A binder for this site on cellulose synthase from Gammaproteobacteria faces a mixed surface: nonpolar side chains lie beside acidic ones and beside loops with exposed backbone. Covering the nonpolar part displaces water, but any polar group buried along with it needs a new partner. All structures and binding effects described here are computed, and only experiment could confirm them.

Target sequence: MSNSFGSHLAYFSEQQCGRQWRAFLGALAEELAEQMSDDEIQSFMYVLGRRMGESVQPAEASTLEEMEAAANAIWADWNWGLVRFKDVQTSLEIIHDCAPFRAAFGAAGISWSGALLEGIYSRWFEAFGAGDDLVLRQIEIEEGEVDSYRYRLAHRSLFG

The starting design, a 64-residue minibinder: MEKIYEILSREERYKGAKEFLEKYIEKHGELDEKYVKKKAKFALLMGVYDEEDAEFLLEEMKKR

Computed backbone of the complex, before any changes:
């Protein structure tokens, strides 16, 4: 079901994917959906995200504020939106807004494109010192939010 | 505000620190002192370690 709020966000989101790549990325997303299950695509995108996070890493940082700024420097350079790190008791929430994935992948990518950022952030927090006892996982966003992705970094024991 | 080190026992946190060092050596062949210090600092930042846990990790690193 579409509403006018969603239509306005979709229009503005198209400004974030270069016309040079849009048709290719859209076709890629449709072909992936034909050849693979959502779970398989999510796994693939996660690995791709880790590869991207390895190849382009944020500047060294010692505080959450510095880490957030370092990540946002890359996002600004890529035009991939922006991120906030929110310290909540026993975990860190990572809130990424204005990602270009709907414009790039279309509706076919809604269920799996968040795995890409999951891989990138997992790799970056590993570099910041998270180690293997802290894990990062995508969590649900609030209803009505578009082009927004949320993740939780917490001790493995909190995930069961 | 409850921290992770208040949820896990001292024994569990010390065991985790030792396991981290052992797995790191298994994977990389040797410890990277700079990275172990980053882990201690990040664990403090996230409330996984208290100060004694961070000191324990660094002392265990020196034994290896």
């Amino acid at each position: 079901m579409s509403n006018s709020f969603g239509s306005h966000l979709a229009y503005f989101s198209e400004q974030q994917c270069g016309r040079q790549w849009r048709a290719f990325l859209g076709a890629l997303a449709e072909e992936l959906a034909e050849q693979m299950s959502d779970d398989e695509i999510q796994s693939f995108m996660y690995v791709l995200g880790r590869r991207m996070g390895e190849s382009v890493q944020p500047a060294e940082a010692s505080t959450l504020e510095e880490m957030e700024a370092a990540a946002n420097a890359i996002w600004a350079d890529w035009n991939w939106g922006l991120v906030r790190f929110k310290d909540v008791q026993t975990s860190l929430e990572i809130i990424h807004d204005c990602a270009p994935f709907r414009a790039a992948f279309g509706a076919a990518g809604i269920s799996w494109s968040g795995a890409l950022l999951e891989g990138i952030y997992s790799r970056w927090f590993e570099a910041f010192g998270a180690g293997d006892d802290l894990v990062l996982r995508q969590i649900e966003i609030e209803e009505g939010e578009v082009d927004s992705y949320r993740y939780r970094l917490a001790h493995r024991s909190l995930f069961g | 505000m409850e921290k992770i080190y208040e949820i896990l026992s001292r024994e569990e946190r010390y065991k985790g620190a030792k396991e981290f060092l052992e797995k790191y050596i298994e994977k990389h062949g040797e410890l990277d002192e700079k990275y172990v210090k980053k882990k201690a600092k990040f664990a403090l930042l996230m409330g996984v370690y208290d100060e004694e846990d961070a000191e324990f990790l660094l002392e265990e690193m020196k034994k290896r």

Initially, the binder's second helix sets Phe42, Leu45 and Met46 against the nonpolar patch, while its N-terminal loop lies along target Gln89, Thr90 and His155. Each candidate is built from, and compared with, the working design, meaning the best so far.

Glu2Gln+Val48Leu is predicted to be strongly deleterious, and no reliable binding pose emerges. Binder Glu2 only grazes target Gln89 and Thr90, whereas Val48, in the loop after the second helix, rests on target Leu134. A longer leucine may fit poorly there, although the two changes are not tested separately.

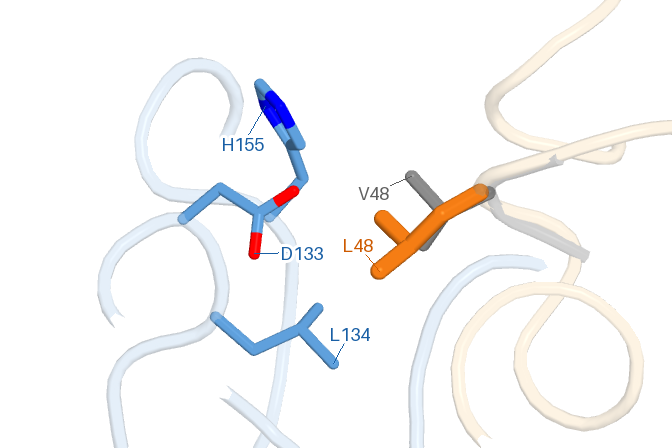
Val48Leu overlaid on the earlier pose near target Asp133, Leu134 and His155, with the old side chain gray, the new one orange and target residues blue. Dashes in these pictures mark polar contacts in a single prediction; some don't hold up in repeat predictions, and the text doesn't count them.

With Lys3His+Lys41His, predicted affinity falls sharply and the binder's placement becomes uncertain. Lys3, in the N-terminal loop, just reaches target Gln89 and Thr90, and Lys41, on the second helix, brushes target Ser62. Such light contacts do not explain the result, but trading lysines for mostly uncharged histidines could weaken attraction to an acidic target.

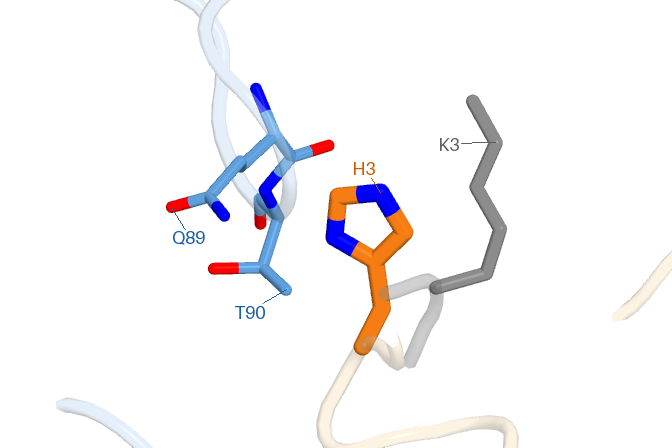
Lys3His overlaid on the earlier pose, beside target Gln89 and Thr90.

Ile4Gln+Lys23Asn is computed to be favorable and becomes the working design. Ile4 simply lies against target Thr90 and His155; glutamine keeps the Thr90 packing and hydrogen-bonds to the backbone of both, plausibly satisfying exposed polar groups. Position 23, on the first helix, remains at the fringe of target Asp132. Elsewhere, binder Ile7 meets target Leu158 and Tyr35 bonds to the target Gly131 backbone, while Met46 leaves target Ser91.

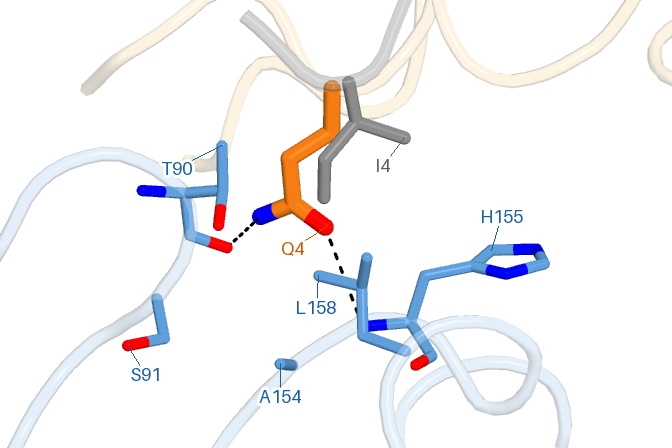
Ile4Gln among target Thr90, Ser91, His155 and Leu158.

The candidate Leu8Thr+Asn23Lys ranks far lower and cannot be placed with confidence. Position 23, only marginally in contact with target Asp132, returns to a residue the starting design tolerates. Suspicion therefore falls on position 8, where a short, polar threonine may fail to cover target His155 as leucine does.

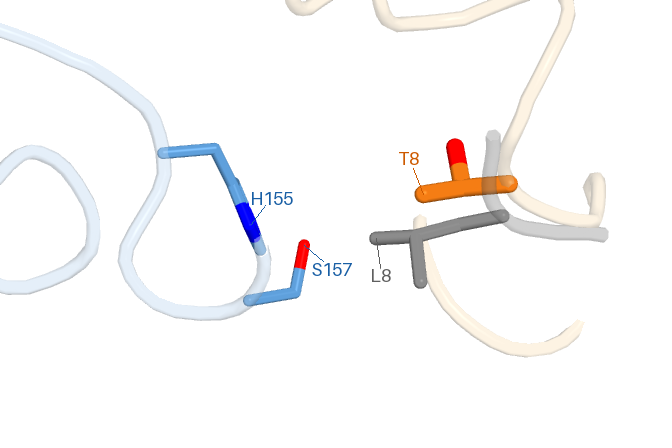
Leu8Thr overlaid on the earlier pose, near target His155 and Ser157.

For Met1His+Lys38Trp, the predicted effect is strongly negative, with no dependable complex. Binder Met1 packs against target Asp87 and Ser91, and its backbone bonds to Asp87. Lys38, on the second helix, forms a salt bridge with target Glu60 and a hydrogen bond to the Ala127 backbone. Bulky, neutral tryptophan cannot supply that charge pairing, a likely part of the cost.

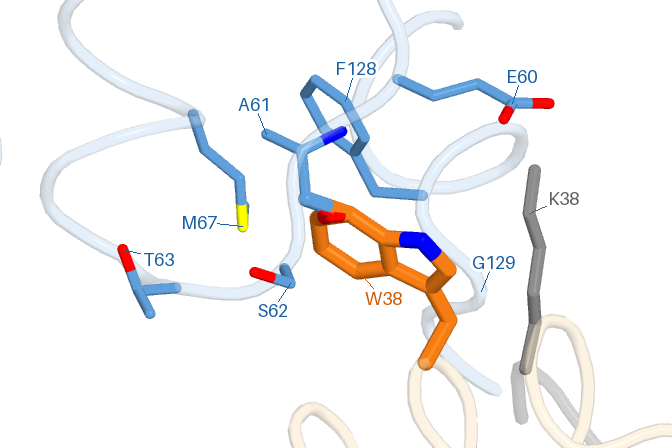
Lys38Trp near target Glu60, Met67, Phe128 and Gly129.

Phe20Tyr+Met46Phe is computed to be highly unfavorable, leaving the pose unresolved. Phe20, on the first helix, skims target Gly131 and Asp132, while Met46 settles among target Leu92, Leu134 and Leu153. Phenylalanine is also nonpolar, but its rigid ring may not follow a contour that flexible methionine can.

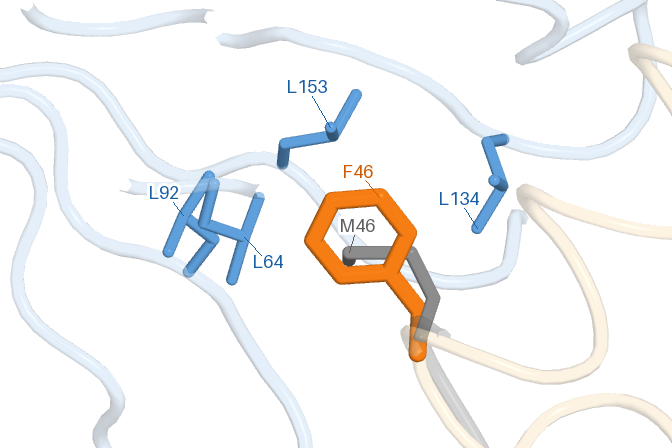
Met46Phe overlaid on the earlier pose, with target Leu64, Leu92, Leu134 and Leu153.

Predicted affinity rises with Gln4Thr+Leu45Met, and both changes are carried forward. Thr4 retains the hydrogen bond to the target Thr90 backbone and packs on His155 instead of bonding to it. Leu45 has by now only glancing contacts, whereas Met45 lies against target Thr63, Leu64 and Met67, suggesting that an unbranched chain reaches this surface better. Binder Ile7 also gains target Thr90 and Lys39 bonds to the target Ala130 backbone, although Val48 loses target Leu134.

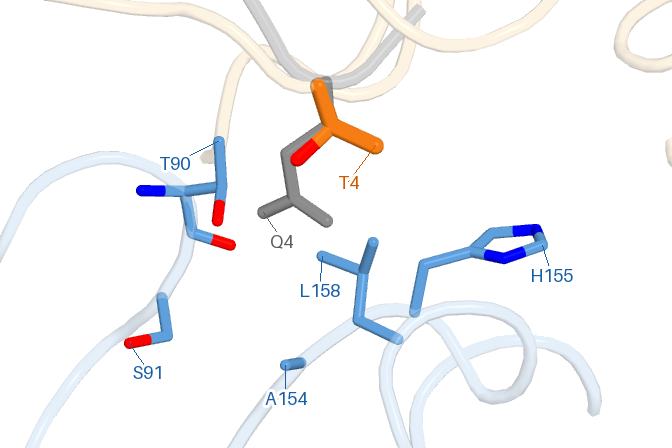
Gln4Thr with target Thr90, Ser91, His155 and Leu158.

Thr4Ser+Tyr35Leu ranks much lower, and its binding mode is unclear. Serine keeps a hydroxyl but lacks the methyl that may help Thr4 pack on target His155. Tyr35, on the second helix, rests on target Glu126 and Gly129 and bonds to the Glu126 backbone; leucine offers neither a flat ring nor a side-chain hydrogen bond. Either loss could matter.

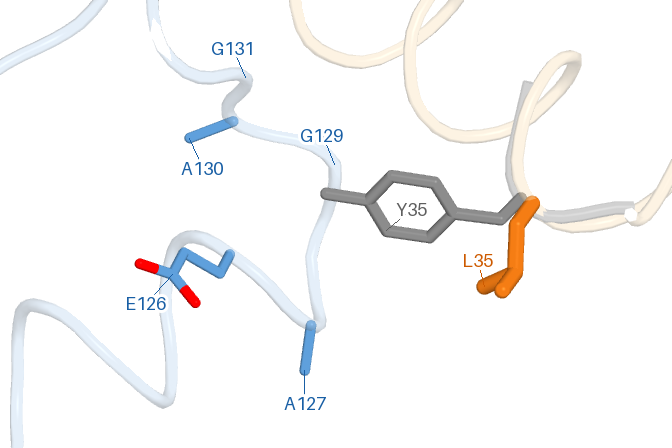
Tyr35Leu beside target Glu126, Gly129 and Gly131.

Tyr35Phe+Lys39Ile is predicted to be severely deleterious and yields no trustworthy pose. The ring at position 35 survives, but without the hydroxyl that presumably bonds to the target Glu126 backbone. Isoleucine cannot reproduce the Lys39 salt bridge to target Asp133 or its bond to the Ala130 backbone. Together, the changes probably leave polar target groups without partners.

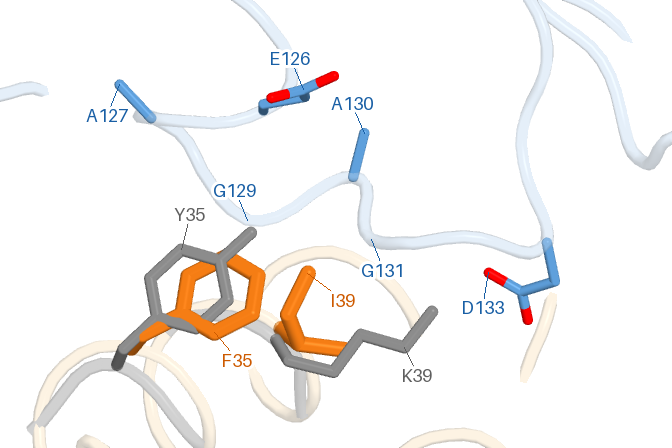
Tyr35Phe+Lys39Ile overlaid on the earlier pose, facing target Glu126, Gly129, Ala130 and Asp133.

Glu19Lys+Phe42Ile brings a steep fall in predicted affinity, with no settled pose. Glu19, on the first helix, pairs with target Arg156, which would repel a lysine. Phe42 occupies the center of the nonpolar patch, touching target Met67, Phe125, Phe128, Gly129, Ala130, Leu134 and Leu153. The smaller, branched isoleucine would probably leave some of that space empty.

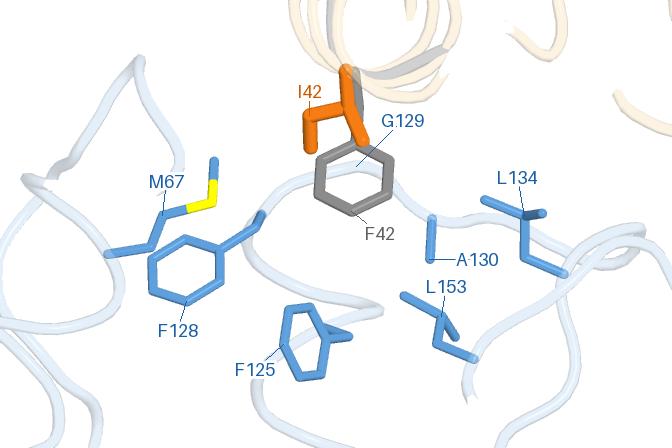
Phe42Ile overlaid on the earlier pose, surrounded by target Met67, Phe125, Phe128, Leu134 and Leu153.

The predicted effect of Ile7Tyr+Asn23Arg is strongly negative, and the complex is poorly defined. In the working design, loop residue Ile7 packs on target Thr90, and Asn23 now hydrogen-bonds to target Asp132. Arginine might seem a natural partner for aspartate, but both replacements are larger and may not suit the spacing.

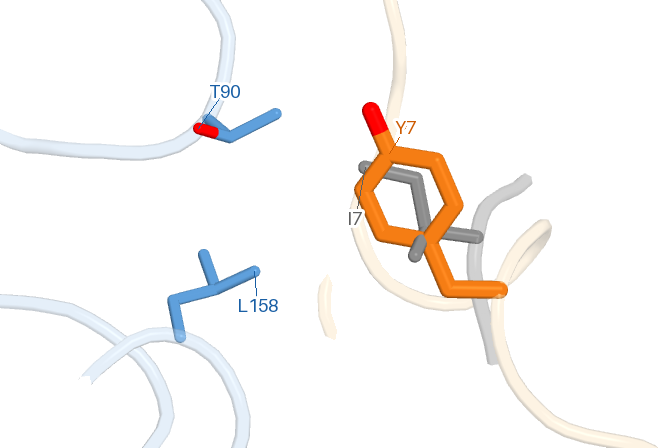
Ile7Tyr next to target Thr90 and Leu158.

Thr4Arg+Glu55Lys is computed to be unfavorable. Arg4 forms a salt bridge with target Asp87 and packs on Gln89, but gives up the Thr90 backbone bond and His155 packing. Binder Lys39 also loses its bond to target Ala130. Position 55, on the third helix, has no consistent target contact either way. The new charge pair apparently fails to repay what is lost.

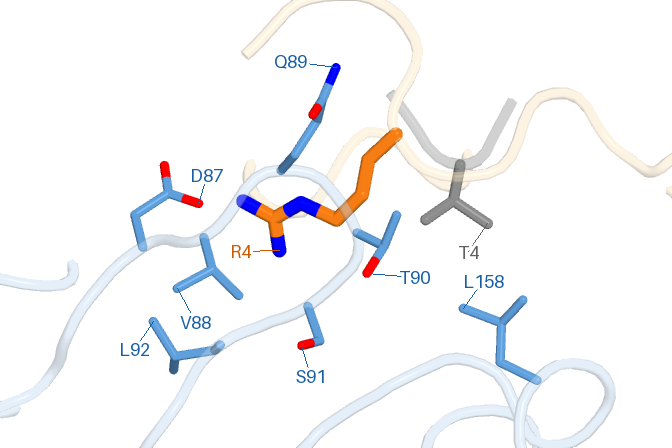
Thr4Arg alongside target Asp87, Gln89 and Thr90.

Glu2Lys+Lys3Arg is predicted to be strongly beneficial and is adopted as the working design. Lys3 hardly reaches target Thr90, whereas Arg3 forms a salt bridge with Asp87, bonds to the Gln89 backbone and packs on Gln89. Asp87 is thus engaged with Thr4 still in place. Position 2 stays peripheral, though its charge reversal may help near an acidic surface. Binder Val48 regains target Leu134, while Ile7 loses target Thr90 and Met46 loses target Leu153.

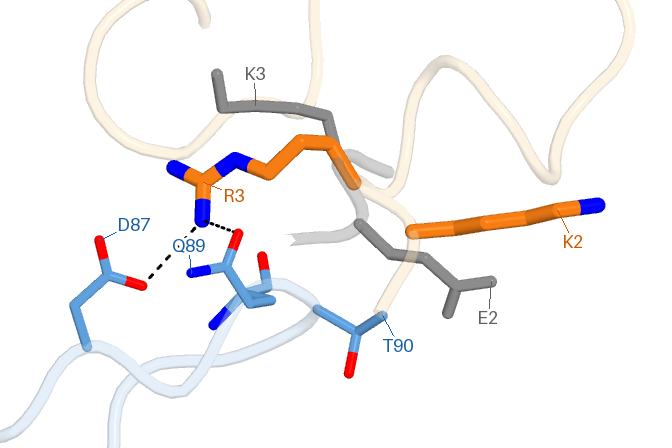
Glu2Lys+Lys3Arg with target Asp87, Gln89 and Thr90.

With Lys2Val+Lys39Arg, the candidate ranks far lower. Val2 adds a backbone hydrogen bond to target Gln89 but removes a positive charge. Arg39 preserves the salt bridge to target Asp133 without the lysine's bond to the Ala130 backbone. Binder Tyr35 stops packing on target Glu126, and Met46 recovers target Leu153. These modest shifts only partly account for so large a drop.

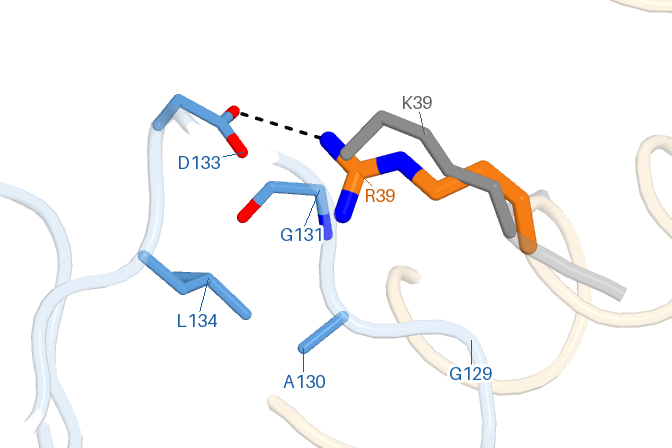
Lys39Arg near target Ala130, Gly131 and Asp133.

Predicted affinity falls for Tyr35Glu+Phe42Leu. Glu35 keeps none of the tyrosine's contacts with target Glu126, Gly129 and Gly131, perhaps because the acidic surroundings repel it. Leu42 still touches target Met67, Gly129, Ala130 and Leu134, but misses Phe125, Phe128 and Leu153. Binder Lys38 and Lys39 lose their bonds to the target backbone, and Val48 leaves target Leu134. A salt bridge from Lys34 to target Glu60 and renewed Met46 packing on target Leu153 do not appear to compensate.

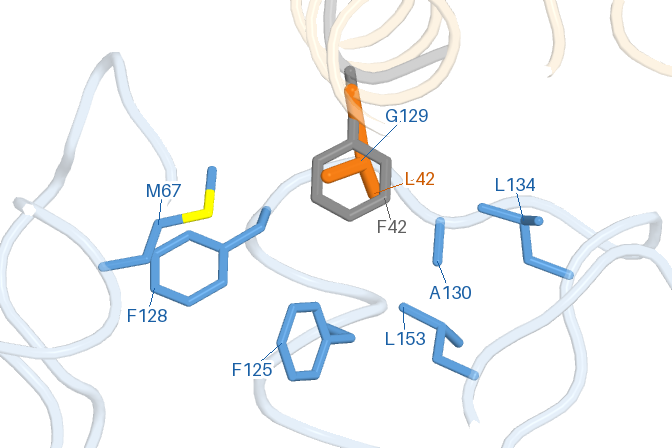
Phe42Leu amid target Met67, Phe125, Phe128, Leu134 and Leu153.

Phe42Tyr+Met45Ile is computed to be very unfavorable, with no convincing pose. Tyrosine would push a hydroxyl into the largely nonpolar space around target Phe125, Leu134 and Leu153. Isoleucine may lack the reach of Met45 across target Thr63, Leu64 and Met67. Their separate contributions are unknown.

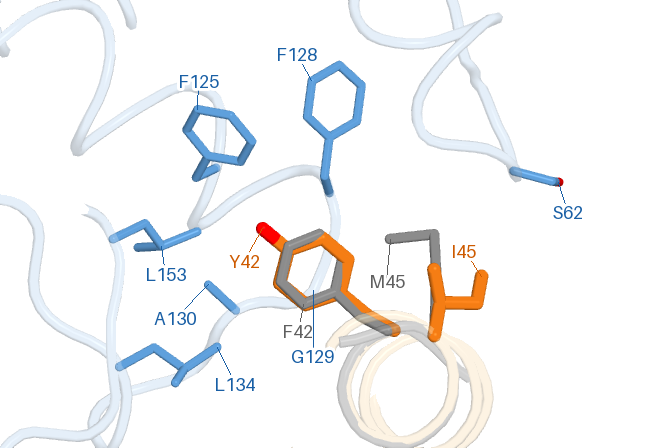
Phe42Tyr+Met45Ile overlaid on the earlier pose, with target Ser62, Phe125, Phe128, Leu134 and Leu153.

The best design overall carries Glu2Lys+Lys3Arg+Ile4Thr+Lys23Asn+Leu45Met. It ranks far higher than the starting design, and its interface is predicted with confidence.

Final sequence: MKRTYEILSREERYKGAKEFLENYIEKHGELDEKYVKKKAKFALMMGVYDEEDAEFLLEEMKKR

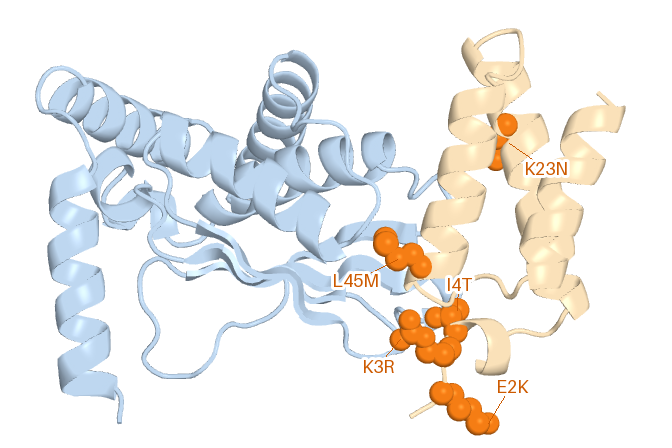
The final complex, with the target pale blue, the binder pale orange and side chains that differ from the start as orange spheres.

Because every candidate combines changes, preferences at single positions are inferences. The predictions favor a nonpolar core on the binder's second helix: phenylalanine at 42 in the patch formed by target Met67, Phe125, Phe128, Leu134 and Leu153, flexible methionines at 45 and 46 against target Leu64 and Leu92, respectively, and a compact valine at 48. Around this core they favor polar partners, with Tyr35 bonding to the target backbone, Lys38 and Lys39 pairing with target Glu60 and Asp133, and Asn23 meeting target Asp132. In the N-terminal loop, they favor arginine at 3 for target Asp87, threonine at 4 for the target Thr90 backbone, and leucine at 8 over target His155.

The changes to avoid, by these predictions, are a smaller or hydroxylated residue at 42, added bulk at 46 or 48, and replacement of Tyr35, Lys38 or Lys39. Positive charge appears most useful where it reaches an acidic target group without displacing existing packing or backbone hydrogen bonds.